# Fitting a minibinder to an acidic surface

How can a small protein grip a surface where acidic side chains surround aromatic and aliphatic ones? Covering nonpolar groups is favorable, but stripping water from charges is costly. This site on a DUF4288 domain-containing protein from Bacteroidota poses that problem to a helical, 91-residue minibinder.

Target: MFQLNAHVLPSIDSSQFGKAKGAYAIIFINYADIDGAYALAKFYIEEDGWVIDEIEDEYLLFTSAEDVSDEYQQYYHEALETGYSMLFNCYEKDDLVD

Starting binder: SAARRQRDKELWPIAEELQAELARQETVEEGERFLADSYEETVRRFTPIYARAAEGTGESPATIEREARERVEVIMYALFLLWLKELAARQ

Folding the sequences together gives this model.
Amino acid sequence: MFQLNAHVLPSIDSSQFGKAKGAYAIIFINYADIDGAYALAKFYIEEDGWVIDEIEDEYLLFTSAEDVSDEYQQYYHEALETGYSMLFNCYEKDDLVD
Amino acid sequence: SAARRQRDKELWPIAEELQAELARQETVEEGERFLADSYEETVRRFTPIYARAAEGTGESPATIEREARERVEVIMYALFLLWLKELAARQ
């Protein structure tokens, strides 16, 4: 299981367009090859209505669910069933929190 | 969405079948031929799954098929990359 990290912007056709300025994405890919995982992640992100600003070169490799934090367990298990899962942490310029 | 998650859950076993069949090929030429020969059948298997997920959305049949084709293409590309590395490791 790979975890990839990306910075994305809403596409003009996205429900997020005009709401979120962008998002930081965490992508779990159930695949054995990192190059294939990047190609799949790019497709999944774009299919979900995002424009990719950057996918980080650094990634995590998990060999078991025990290595994944409790917060992300549901995403790990979803990726086992469907081949992938994604989490988008959206932000807005005027939505600052101290 | 729930519809997309169910779609992807139905697609995953088909991708696993392709991976298993590709793994039985012994040369780059055989692997390329297998993927080329399997492409249209795989699109035919993916298309109704995409159509079911798109019920009530107003998407045309042509758009549904195009989306299914794009998914098949990226899956076959990822499978081919993995398989090439595994094939090279056997040499």

Every structure and outcome here comes from a computer prediction, and none is measured. Each trial makes swaps in the parent sequence, the best binder so far, and only an improvement is carried forward. Swapped residues always belong to the binder.

## The helix 1 contacts and the helix 3 face

Problem: Trial 1 combines D8→R, I75→L and K85→T. D8 hydrogen-bonds to target Y84, I75 grazes target L40, and K85 pairs with target D33 and D35. Would this variant improve our hit?

Solution: No, a large predicted setback, with no reliable placement on the target. Lost polar bonds may be responsible, though no swap is isolated.

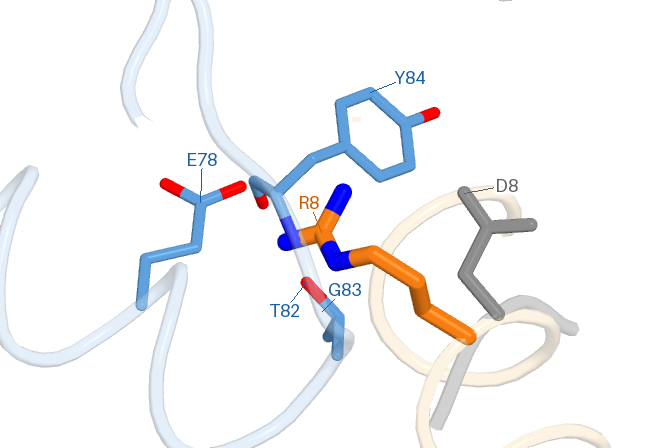
D8→R overlaid on the parent's pose near target T82 and Y84, with the old side chain gray, the new orange and the target blue. Each close-up shows one of several predicted models, with close polar atoms joined by dashes; only those that persist from model to model count as bonds in the text.

Problem: Trial 2 makes W12→F, E21→Q and E67→K. W12 rests against target N30, T82 and G83, while neither glutamate makes steady contact. What is the expected affinity change?

Solution: An increase, and this becomes the parent sequence. F12 meets target E81, T82 and G83, and binder E70 now reaches target F43. The smaller ring may fit better, or the other swaps, still out of contact, may help by reducing negative charge.

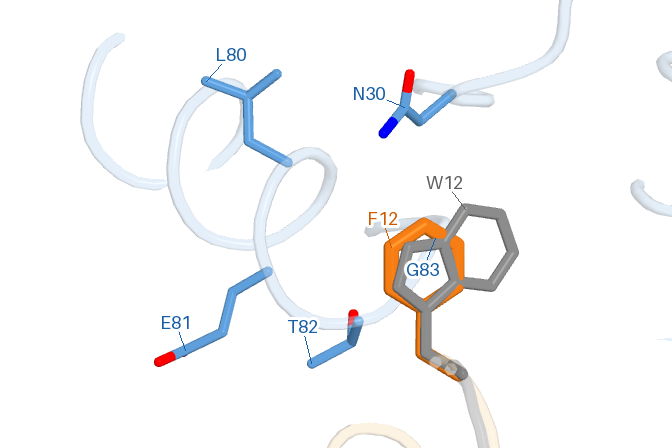
W12→F beside target N30, E81, T82 and G83.

Problem: Trial 3 carries R7→E, F12→V and V74→I. R7 pairs with target E47, F12 covers target E81 through G83, and V74 touches target A39, L40 and F43. What happens to predicted binding?

Solution: It deteriorates sharply, leaving the pose uncertain. Placing an acid opposite target E47 is one plausible cause.

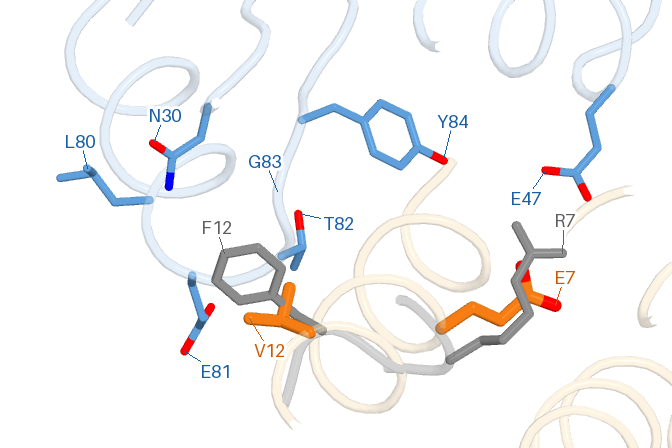
F12→V and R7→E overlaid on the parent's pose near target E47, E81 and T82.

Problem: Trial 4 makes R4→Y, E70→Y and K85→H. R4 pairs with target D48, E70 touches target F43, and K85 bridges target D33 and D35. How does this change modelled affinity?

Solution: It lowers it greatly, and no dependable complex emerges. Giving up salt bridges on both helices may explain it.

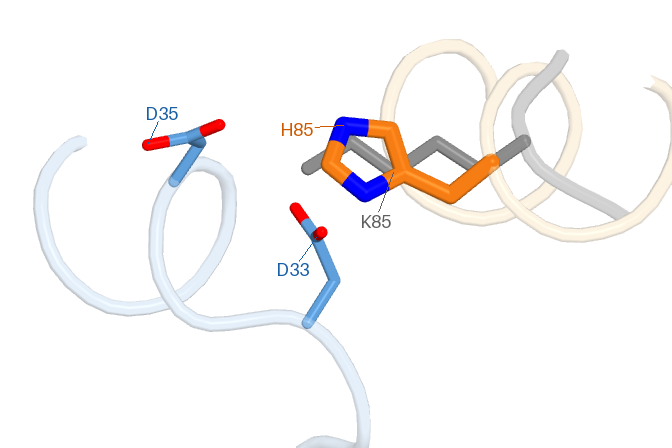
K85→H beside target D33 and D35.

Problem: Trial 5 combines D8→R, F12→N and E70→F, replacing residues that touch target Y84, T82 and F43, respectively. Is this variant predicted to bind more tightly than the parent sequence?

Solution: No, far less tightly, with its placement unresolved. Reversing a charge and removing a ring may unseat helix 1.

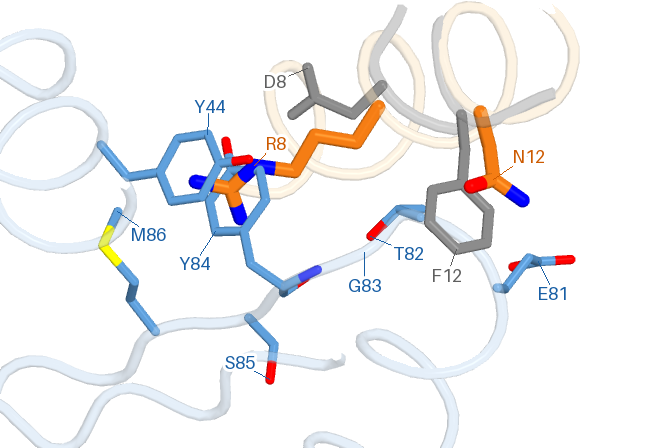
D8→R and F12→N overlaid on the parent's pose near target T82, G83 and Y84.

Problem: Trial 6 makes R4→Y, R71→M and I75→S. R4 pairs with target D48, R71 lies against target F43 and Y44, and I75 brushes target L40. Would this improve our hit?

Solution: No, a large computed setback, without a trustworthy pose. Losing both arginines could weaken attraction to the acidic surface.

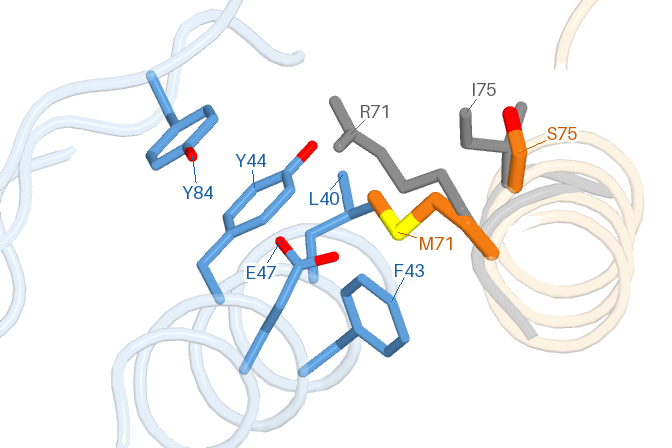
R71→M and I75→S overlaid on the parent's pose near target L40, F43 and Y44.

Problem: Trial 7 carries R5→M, K9→L and E70→D. R5 touches target E78, K9 pairs with target E81, and E70 meets target F43. What is the expected affinity change?

Solution: A large decrease, with no clear docking. Nonpolar side chains are presumably poor partners for those target glutamates.

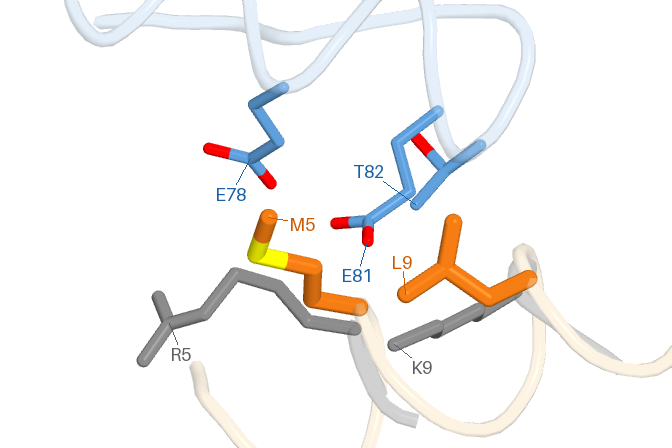
R5→M and K9→L overlaid on the parent's pose near target E78 and E81.

Problem: Trial 8 makes only R5→K, where arginine leans on target E78. What happens to predicted binding?

Solution: It stays about level. K5 keeps that contact and forms a salt bridge with target E78, suggesting that either long, positive side chain serves.

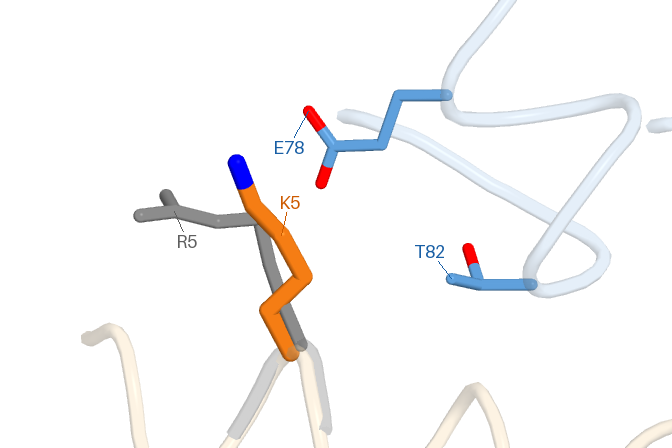
R5→K beside target E78 and T82.

## Around target Y31, F43 and Y84

Problem: Trial 9 combines R4→K, Y77→R and L82→M. R4 pairs with target D48, Y77 covers target A39, and L82 lies along target Y31 through D33. How does modelled affinity change?

Solution: It falls steeply. K4 and M82 keep their partners, but R77 has no steady contact and binder L81 leaves target D35. Losing the tyrosine is the likeliest cause, though it is not tested alone.

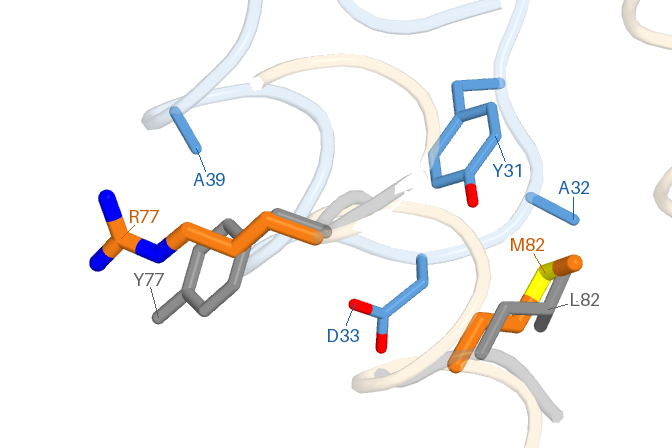
L82→M and Y77→R near target Y31, D33 and A39.

Problem: Trial 10 makes A78→V. The alanine nestles among target Y31, G36 and L40, its backbone hydrogen-bonded to that tyrosine. Is tighter binding predicted?

Solution: No, about as tight. V78 keeps those contacts, while binder E70, V74 and L81 each lose some packing. Valine apparently fits with a little adjustment nearby.

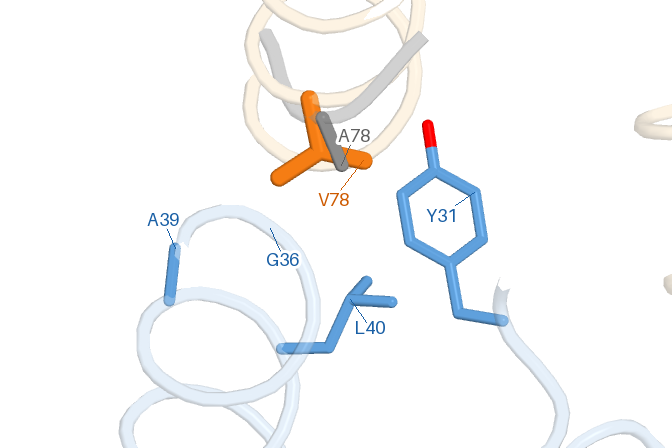
A78→V among target Y31, G36 and L40.

Problem: Trial 11 makes D8→E. The aspartate touches target T82 and hydrogen-bonds to target Y84. Would the longer acid improve our hit?

Solution: No, it is predicted to be a lateral change. E8 touches target Y84 without the hydrogen bond, and binder F12 and E70 lose packing. New contacts, including a hydrogen bond from binder R71 to target Y44, may compensate.

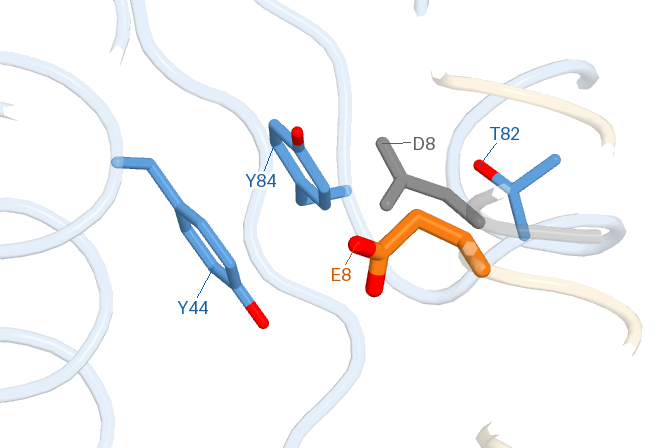
D8→E near target Y44, T82 and Y84.

Problem: Trial 12 combines D8→E, F12→Y and E70→L. D8 bonds to target Y84, F12 covers target E81 through G83, and E70 meets target F43. What is the expected affinity change?

Solution: A decrease. Y12 loses steady contact, L70 only skims target F43, and binder R4 trades target D48 for target E78 and Y84. Since D8→E alone is neutral, the other swaps or the combination probably bear the cost.

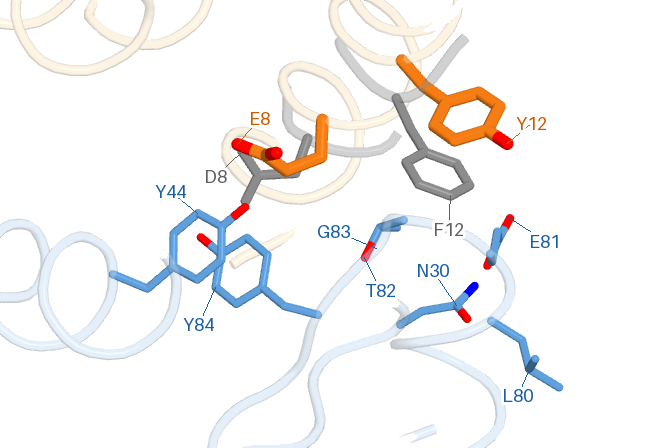
D8→E and F12→Y near target T82, G83 and Y84.

Problem: Trial 13 carries K9→T, E70→I and R71→V. K9 pairs with target E81, while E70 and R71 both touch target F43. What happens to predicted binding?

Solution: It deteriorates greatly, and the pose is unreliable. These shorter, β-branched residues tend to suit helices poorly, which may compound the lost salt bridge.

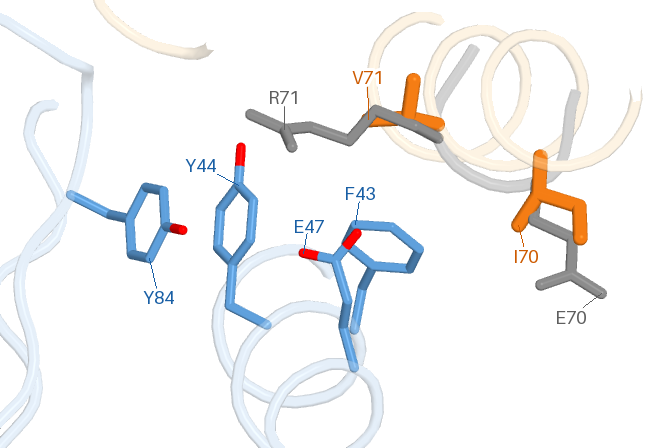
R71→V and E70→I near target F43, Y44 and E47.

Problem: Trial 14 makes A78→L, at the alanine lying against target Y31, G36 and L40. How does this change modelled affinity?

Solution: It lowers it drastically, with no convincing fit. Alanine and valine are both accommodated, so leucine probably exceeds the available space.

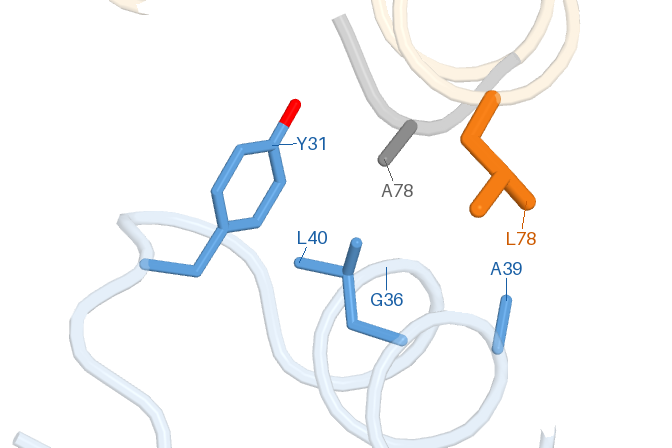
A78→L among target Y31, G36 and L40.

Problem: Trial 15 combines D37→E, E41→R and E70→R. D37 and E41, on helix 2, make no steady contact, while E70 touches target F43. Is this variant predicted to bind more tightly?

Solution: Yes, and it becomes the parent sequence. E37 and R41 remain out of contact, R70 only grazes target F43, and binder Y50 settles against target E47. These contacts explain little, but a more positive binder may suit the acidic target.

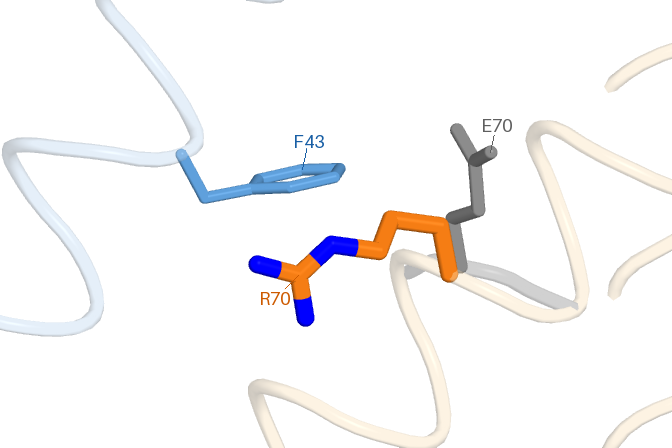
E70→R beside target F43.

Problem: Trial 16 makes L79→H. The leucine rests on target Y31 and hydrogen-bonds to it through the backbone. Would this improve our hit?

Solution: Yes, a predicted improvement, and the swap joins the parent sequence. H79 keeps both interactions and adds a side-chain hydrogen bond to target Y31. That bond plausibly outweighs packing lost by binder Y50 and R71.

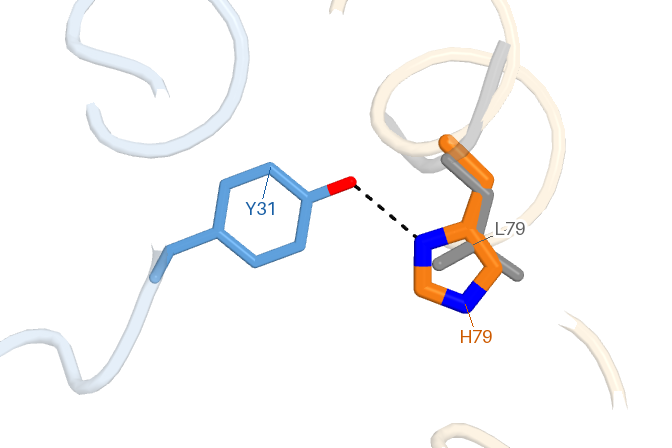
L79→H beside target Y31.

## The acidic rim

Problem: Trial 17 carries R4→G, R5→W and Q19→M. R4 pairs with target D48, R5 engages target E78 and E81, and Q19 brushes target Y31. What is the expected affinity change?

Solution: None to speak of. G4 and M19 make no lasting contact, while W5 lies against target E78 and T82. Its broad ring may offset the lost salt bridges.

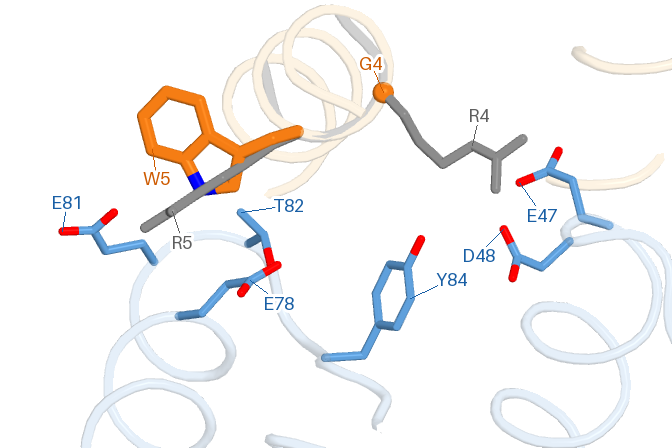
R5→W and R4→G near target D48, E78 and T82.

Problem: Trial 18 makes R71→D. The arginine touches target F43 and pairs with target E47. What happens to predicted binding?

Solution: It deteriorates. D71 still touches target F43, but the salt bridge is gone, and the new acid probably repels target E47.

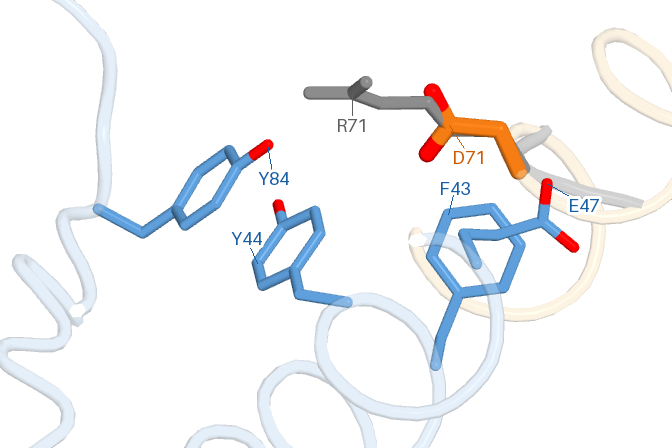
R71→D near target F43 and E47.

## The whole interface

The best design is that of trial 16, which is predicted to be far better than the start. It carries W12→F, E21→Q, D37→E, E41→R, E67→K, E70→R and L79→H.

Final binder: SAARRQRDKELFPIAEELQAQLARQETVEEGERFLAESYERTVRRFTPIYARAAEGTGESPATIERKARRRVEVIMYAHFLLWLKELAARQ

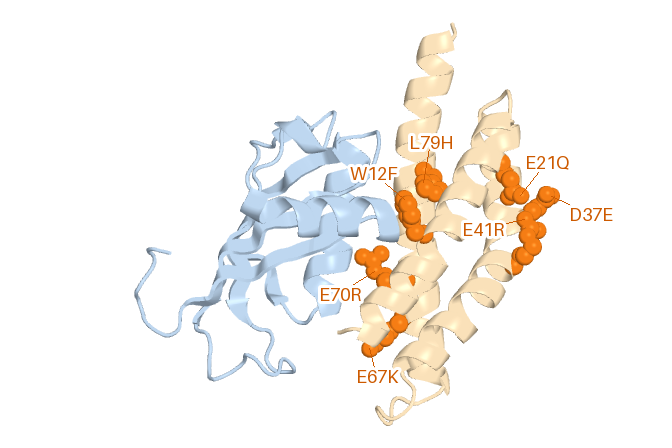
The final complex, with the target pale blue, the binder pale orange and side chains that differ from the start as orange spheres.

On binder helix 3, the predictions favor a small residue at 78, alanine or valine but not leucine, and a histidine at 79 that hydrogen-bonds to target Y31. At 71 they favor arginine over aspartate opposite target E47. Single swaps support these preferences. Binder V74, Y77, L81 and L82 supply the surrounding packing.

On binder helix 1, they favor phenylalanine at 12 and an acid at 8, although the evidence is mostly from combined swaps. Binder positions 4 and 5 are more forgiving. Binder R7, K9 and K85 meet target acids, and every variant that replaces one fares far worse, always alongside other swaps.

Overall, the predictions favor adding positive charge around this snug center, while avoiding acids opposite target E47, extra bulk at binder position 78, and loss of the rings at binder positions 12 and 77.